Side-chain chemistry at a modelled nanobody interface with bacterial D-tyrosyl-tRNA(Tyr) deacylase

A surface rich in charged and polar side chains is difficult to grip. Its groups are already well served by water, so a binder must replace that water with suitable partners and make good use of whatever nonpolar area is exposed. The site examined here, on a bacterial D-tyrosyl-tRNA(Tyr) deacylase, poses this problem to a nanobody. All structures and effects described below are computational predictions, evaluated where the two proteins meet, and none has been measured.

Target sequence: MISHVVMWKLKNISEGDEVVRRLKNLEGKIPGLISIEAGADTNRSDAAWDVVLISTHESKDALDSYQVHPDHMEVKKFIGSVAAERAVVDFSGS

Starting nanobody: QVQLVESGGGLVQAGGSLRLSCAASGSSVSLYNIGWYRQAPGKQRELVAAIFTSGGTKYADSVKGRFTLSRDNAKNTVYLQMNSLKPEDTAVYYCNVVENLLYWGQGTQVTVSS

Residues are numbered sequentially along each chain, without an antibody numbering scheme. Mutations are always in the nanobody, whose binding loops are CDR1, CDR2 and CDR3. Each candidate is made from, and compared with, the current lead. At first this is the starting nanobody, which cannot be placed on the target with confidence.

1. The first candidate combines Val98Met and Tyr103Asn in CDR3, where neither original residue has contacts that can be trusted. The predicted effect is negative, and the pair is dropped. With a longer nonpolar side chain at one position and a small amide replacing a ring at the other, the placement is still uncertain, so no structural cause can be given.

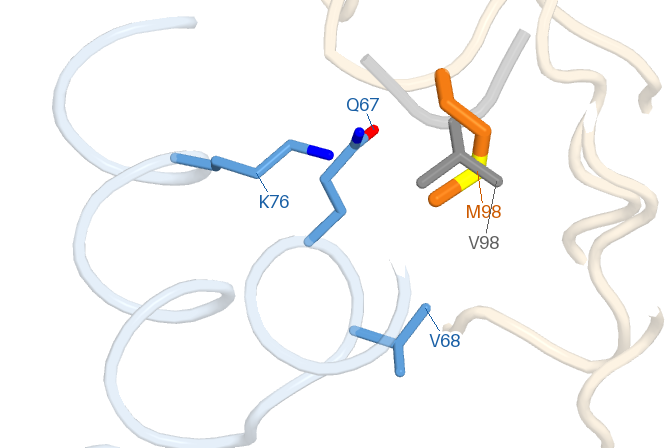
Val98Met beside target Gln67, Val68 and Lys76, with the old side chain in gray, the new one in orange and target residues in blue. Here and below, any dashes link polar atoms that lie close in one sampled model; the text follows the consensus of the predictions, so the two can differ.

2. Ala50Tyr in CDR2 and Glu99Tyr in CDR3 replace a methyl group and an acid, neither with a known partner. Together they are predicted to be harmful. Tyrosine can both pack and form hydrogen bonds, but no dependable binding mode emerges in which to judge either ring.

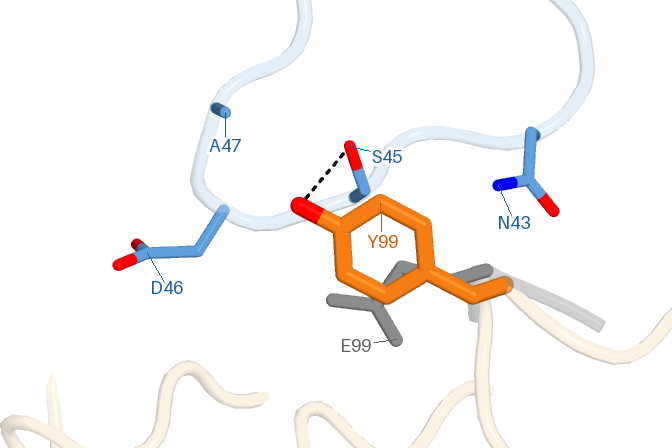
Glu99Tyr, with the binders superposed, near target Asn43, Ser45, Asp46 and Ala47.

3. Glu99Gln and Asn100Tyr alter neighbouring CDR3 residues whose contacts are undefined. This pair has a negative predicted effect. Removing a charge and adding a ring leaves the complex unresolved, and the two contributions cannot be separated.

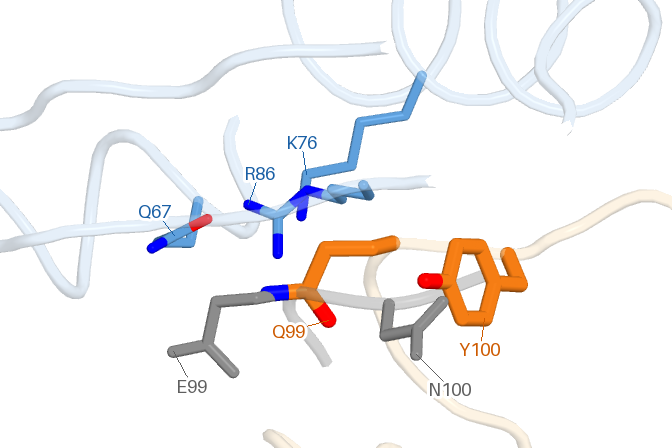
Glu99Gln and Asn100Tyr with target Gln67, Lys76 and Arg86.

4. Phe52Tyr adds a hydroxyl to a CDR2 ring that has no established place on the target. The mutation is predicted to be harmful. A hydroxyl can be costly if buried without a partner, although the model is too uncertain to show whether that happens here.

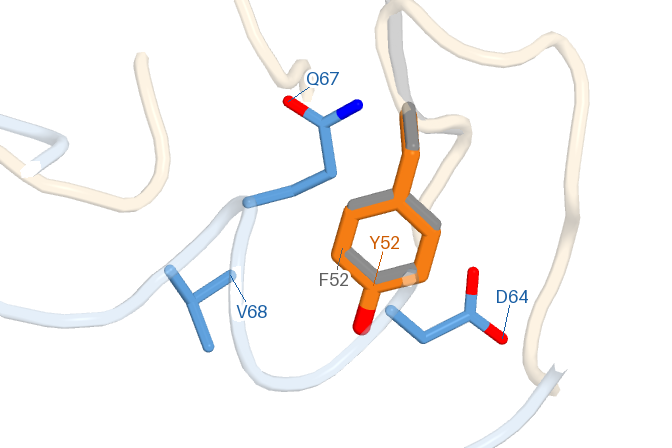
Phe52Tyr, with the binders superposed, near target Asp64, Gln67 and Val68.

5. Glu99Ile exchanges the CDR3 acid, still without an assigned contact, for a branched hydrocarbon. Its predicted effect is negative. The glutamate is preferred in this direct comparison, but with neither version reliably positioned, contacts cannot explain why.

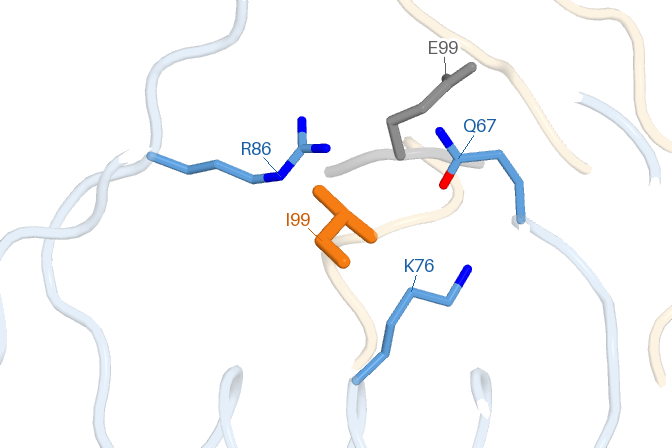
Glu99Ile with target Gln67, Lys76 and Arg86.

6. Phe52Gly removes the CDR2 side chain altogether, again from a residue with no reliable partner. The removal is predicted to be harmful, and the starting nanobody remains the current lead. No credible complex appears. Glycine gives up packing surface and loosens the backbone, either of which might contribute.

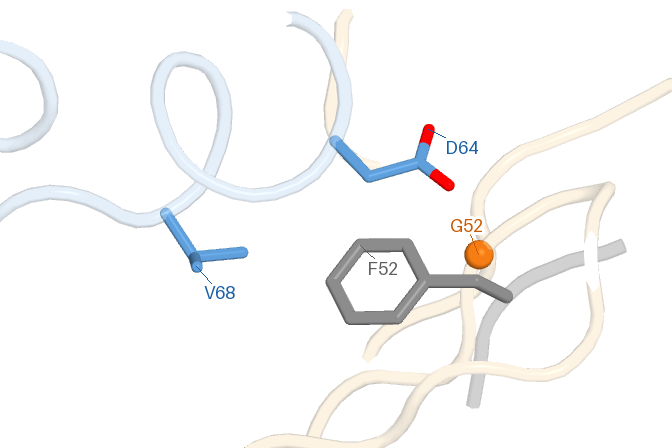
Phe52Gly with target Asp64 and Val68.

7. Asn33Trp in CDR1 accompanies Glu99Tyr in CDR3, replacing polar residues whose contacts are unknown. The predicted effect of the combination is negative. The added aromatic area does not settle the nanobody on the target, and the cause of the decline stays open.

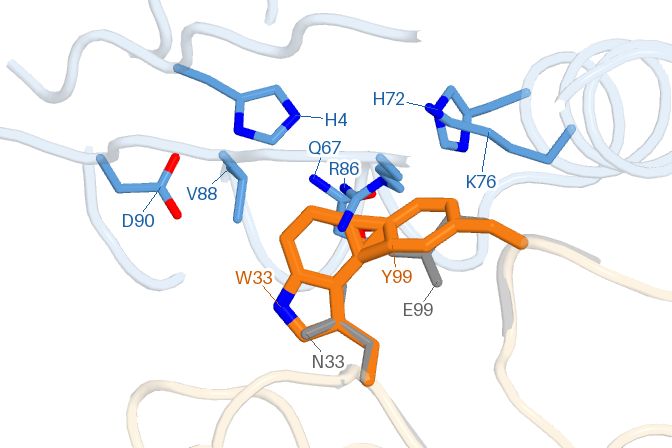
Asn33Trp and Glu99Tyr, with the binders superposed, among target residues including His4, Gln67, His72, Lys76 and Arg86.

8. Ser54Arg puts a long, positively charged side chain in CDR2, where the serine has no dependable contact. The mutation is predicted to be helpful, and this candidate becomes the current lead. The nanobody now adopts a credible position, with Arg54 lying against target Lys60 and forming a salt bridge with target Asp61. Arginine probably suits this helix because its hydrocarbon stem can pack along the lysine while its charged tip reaches the acid, which serine is too short and too neutral to do.

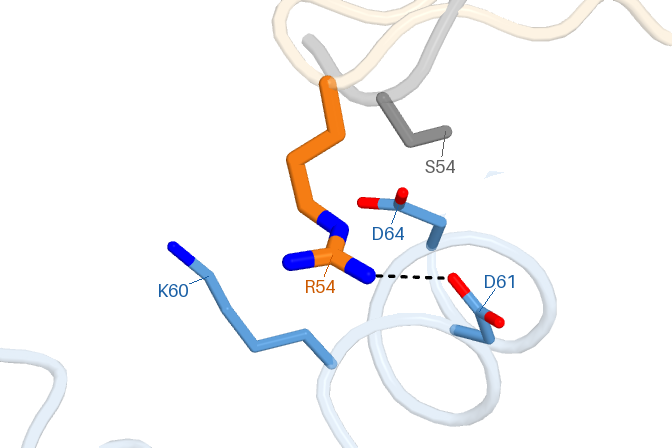
Ser54Arg with target Lys60, Asp61 and Asp64.

9. Phe52Trp and Arg54Leu are made together in CDR2. In the current lead, Phe52 rests on target Asp64 and Val68, while Arg54 meets Lys60 and pairs with Asp61. The predicted effect is strongly negative, and both are discarded. The placement becomes uncertain again. Leucine cannot form the salt bridge, which is a plausible cause, but the larger tryptophan may also fit poorly against the helix.

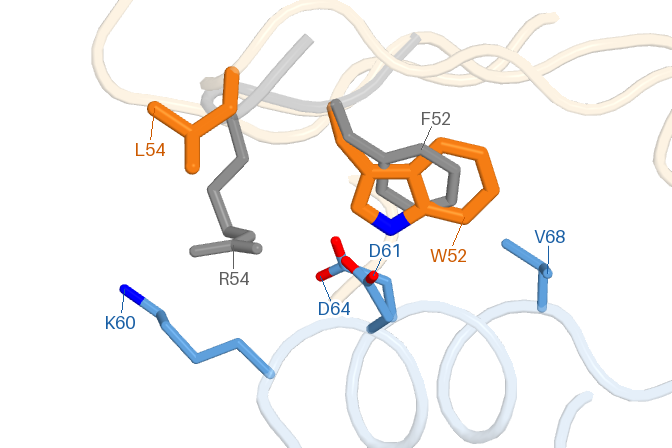
Phe52Trp and Arg54Leu, with the binders superposed, near target Lys60, Asp61, Asp64 and Val68.

10. Glu99Tyr and Asn100Trp introduce adjacent rings into CDR3. Glu99 packs against target Gln67 and makes a backbone hydrogen bond with Arg86, the target residue that Asn100 also touches. The pair is predicted to be very harmful. No trustworthy binding mode survives, perhaps because this polar part of the site cannot accommodate so much bulk, though neither mutation can be singled out.

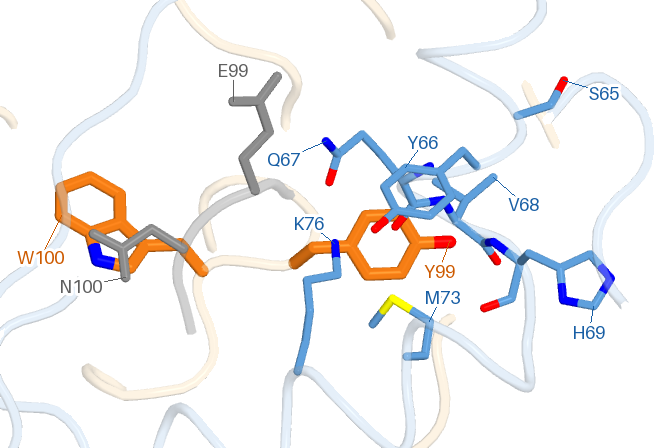
Glu99Tyr and Asn100Trp, with the binders superposed, near target residues including Gln67, Val68, Met73 and Lys76.

11. Lys58Phe in CDR2 is combined with Asn100Asp in CDR3. Lys58 only grazes target Ser65 and Val68, and Asn100 lies against target Arg86. Here the predicted effect is positive, and both mutations enter the current lead. Phe58 packs against Val68, a more natural partner for a ring than for a charged amine. Asp100 stays against Arg86, where its negative charge may help, although no salt bridge is seen. Elsewhere, nanobody Leu47 gains contact with target Met73 and Tyr103 hydrogen-bonds to the backbone of target Ala84, while the Glu99 bond to Arg86 and the packing of Leu102 on Ala84 disappear. The gain cannot be assigned to either mutation alone.

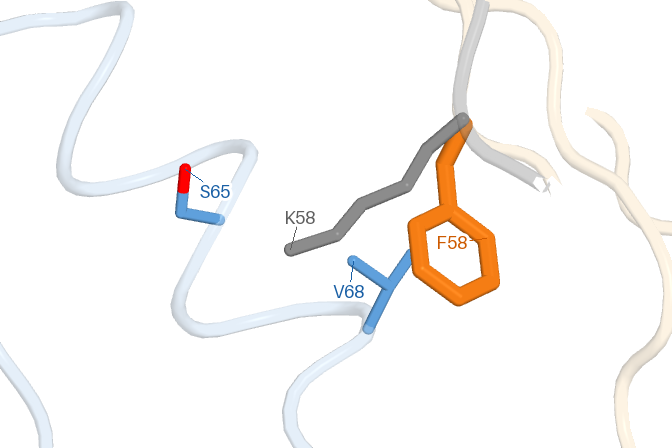
Lys58Phe with target Ser65 and Val68.

12. Ala50Val enlarges a CDR2 residue that just brushes target Val68, and Asp100Thr neutralises the CDR3 residue resting on target Arg86. The predicted effect is markedly negative, so the current lead stands. Val50 now packs against Val68, Thr100 still touches Arg86, and nanobody Glu99 recovers its backbone bond to Arg86, while Tyr103 loses its bond to Ala84. These contacts do not readily explain so large a decline. The loss of charge beside Arg86 and crowding around Val68 are both possible causes.

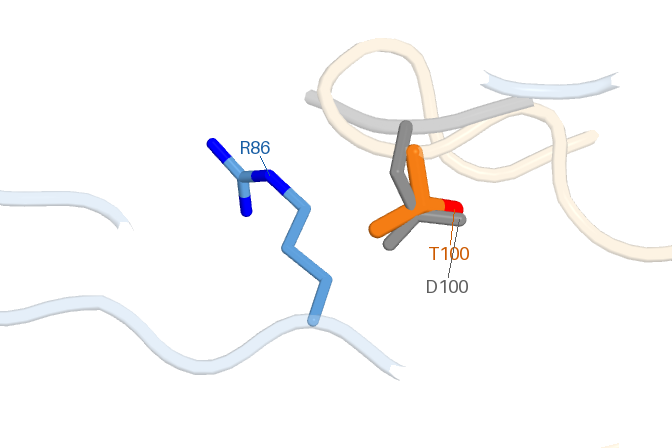
Asp100Thr with target Arg86.

13. Leu102Met and Tyr103Phe change the end of CDR3. Leu102 touches target Ala83 and Glu85, and Tyr103 hydrogen-bonds to the backbone of target Ala84. The pair is predicted to be helpful and is carried forward. Met102 spreads across target Gly80, Ala83, Ala84, Glu85 and Arg86, whereas Phe103 makes no persistent contact. The flexible, unbranched methionine may follow this junction of helix, loop and strand better than leucine does, though it is not tested alone. The design evidently can improve without the tyrosine's hydrogen bond.

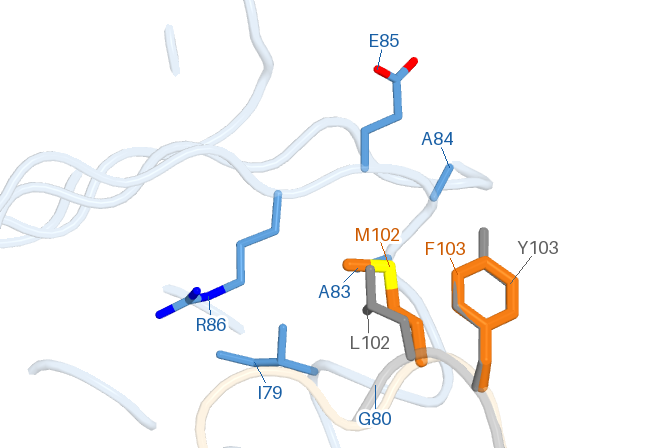
Leu102Met and Tyr103Phe with target Ile79, Gly80, Ala83, Ala84, Glu85 and Arg86.

14. Val98Ile and Glu99Arg alter CDR3 residues that both lie against target Gln67, with Val98 also making a backbone hydrogen bond to target Lys76. This candidate is rejected, its predicted effect being severely negative. The nanobody can no longer be positioned reliably. Reversing a charge near target Lys76 and Arg86 may introduce repulsion, but a contribution from the isoleucine cannot be excluded.

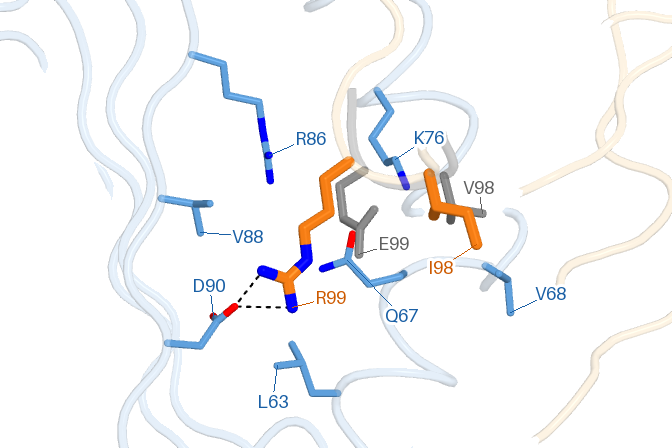
Val98Ile and Glu99Arg among target residues including Gln67, Val68, Lys76 and Arg86.

15. Phe52Val in CDR2 is paired with Leu101Thr in CDR3. Phe52 covers target Asp64 and Val68, and Leu101 lies along target Lys76 and Lys77. Together the mutations are predicted to be highly harmful. The model loses its defined binding mode. Both replacements are smaller and branch close to the backbone, so they probably withdraw useful packing, in proportions that remain unknown.

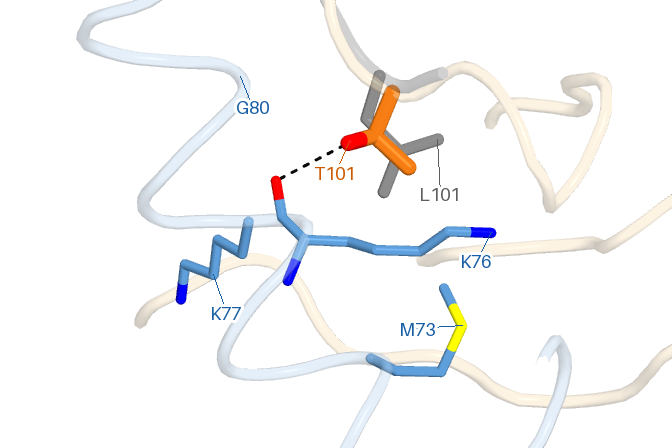
Leu101Thr with target Met73, Lys76, Lys77 and Gly80.

16. Val29Ile adds a carbon to a CDR1 residue that has no lasting contact with the target. It is predicted to be harmless but brings no clear gain, and is not retained. Ile29 likewise stays off the interface, which probably accounts for the indifference.

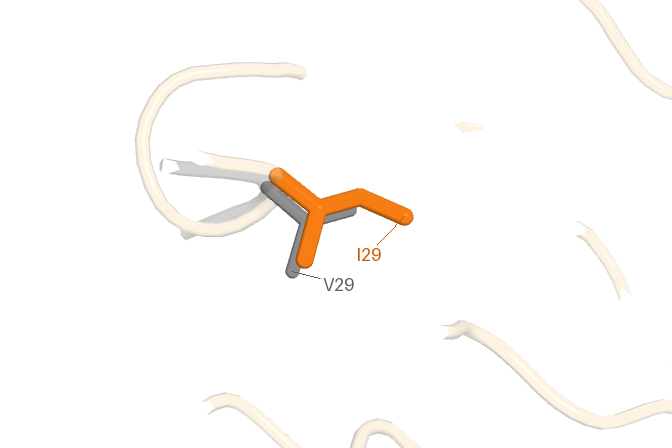
Val29Ile, with no target residue close enough to be drawn.

17. Val98Leu lengthens the CDR3 residue that packs against target Gln67 and makes a backbone hydrogen bond with Lys76. The predicted effect is neutral, and the current lead keeps valine. Leu98 preserves both interactions and also reaches target Val68, while nanobody Glu99 regains its backbone bond to Arg86. There appears to be room for leucine, but the added contacts bring no evident benefit.

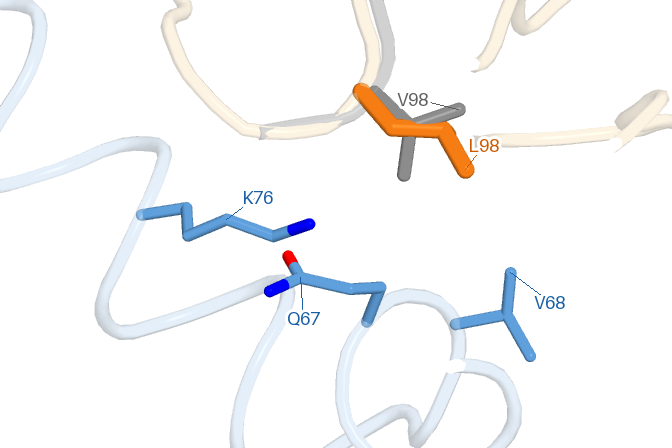
Val98Leu with target Gln67, Val68 and Lys76.

18. Ser28Pro replaces a CDR1 serine that makes no steady contact with the target. The mutation is predicted to be harmless, with no real advantage, and is left out. Pro28 also lacks a partner, so any stiffening of the loop seems to matter little at the interface.

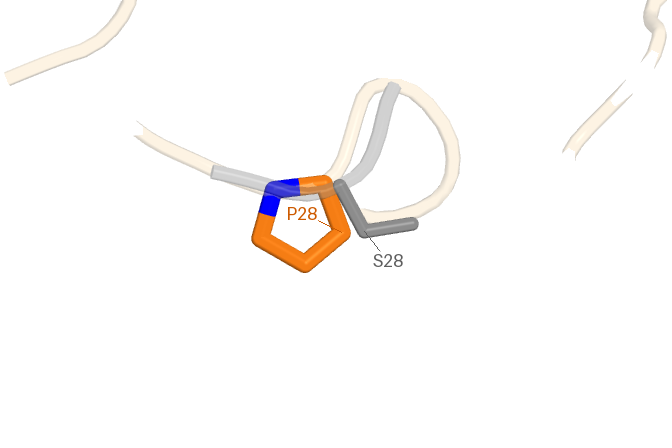
Ser28Pro, with no target residue close enough to be drawn.

19. Arg54Asp reverses the charge of the CDR2 residue that lies against target Lys60 and, in the current lead, forms salt bridges with both Asp61 and Asp64. The predicted effect is negative, and arginine stays. Asp54 sits close to those same acids, so attraction presumably gives way to repulsion. Together with the earlier gain over serine, this single mutation supports a preference for positive charge here.

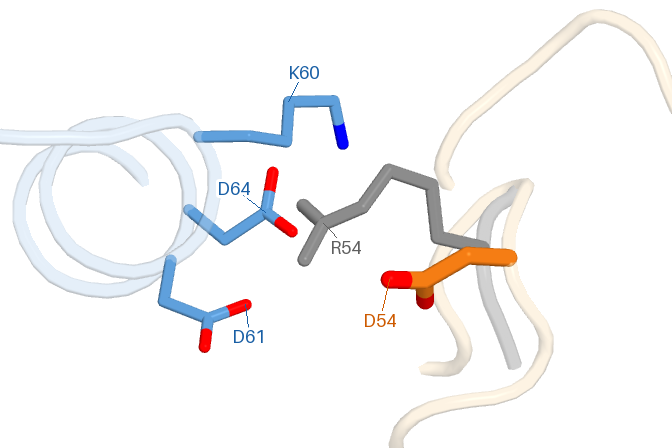
Arg54Asp with target Lys60, Asp61 and Asp64.

The best design overall is candidate 13, which carries Ser54Arg, Lys58Phe, Asn100Asp, Leu102Met and Tyr103Phe. It is predicted to be far better than the starting nanobody, although its modelled interface is only moderately confident.

Final nanobody: QVQLVESGGGLVQAGGSLRLSCAASGSSVSLYNIGWYRQAPGKQRELVAAIFTRGGTFYADSVKGRFTLSRDNAKNTVYLQMNSLKPEDTAVYYCNVVEDLMFWGQGTQVTVSS

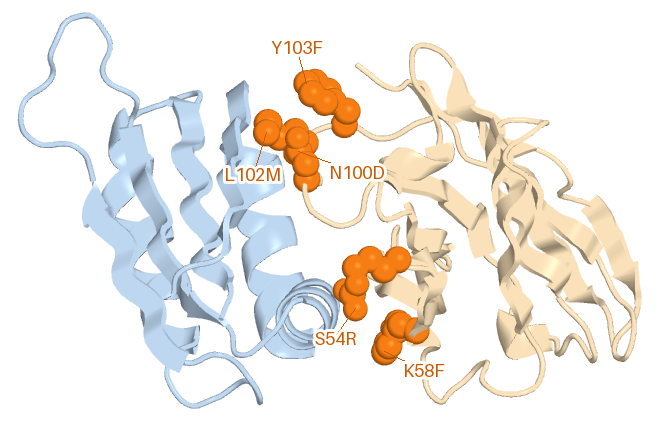
The final complex, with the target in pale blue, the nanobody in pale orange and side chains that differ from the start as orange spheres.

The predictions favor a binder that matches the target's charges and covers the nonpolar surface between them. The clearest preference is for a long, positive side chain at nanobody position 54, facing target Asp61 and Asp64. Beside it, phenylalanines at 52 and 58 gather around target Val68. The framework extends this contact, with Leu47 on Val68 and Met73, Tyr37 on Met73, and a backbone hydrogen bond between Arg45 and target Lys77, although none of these framework residues is varied.

In CDR3, the favored arrangement has valine or leucine at 98 and glutamate at 99 against target Gln67, aspartate at 100 against Arg86, leucine at 101 along Lys76 and Lys77, and methionine at 102 across Gly80 and Ala83 to Arg86. The preferences at 58 and at 100 to 102 are less certain because they rest on paired mutations. CDR1 positions 28 and 29 tolerate the changes tried but offer no gain.

The predictions argue against an acid at 54 and, more tentatively, against replacing Phe52 or Glu99, placing bulky rings at 99 and 100, or shrinking Leu101. They also caution against valuing contacts for their own sake, since extra packing on target Val68 accompanies improved, unchanged and much poorer candidates alike.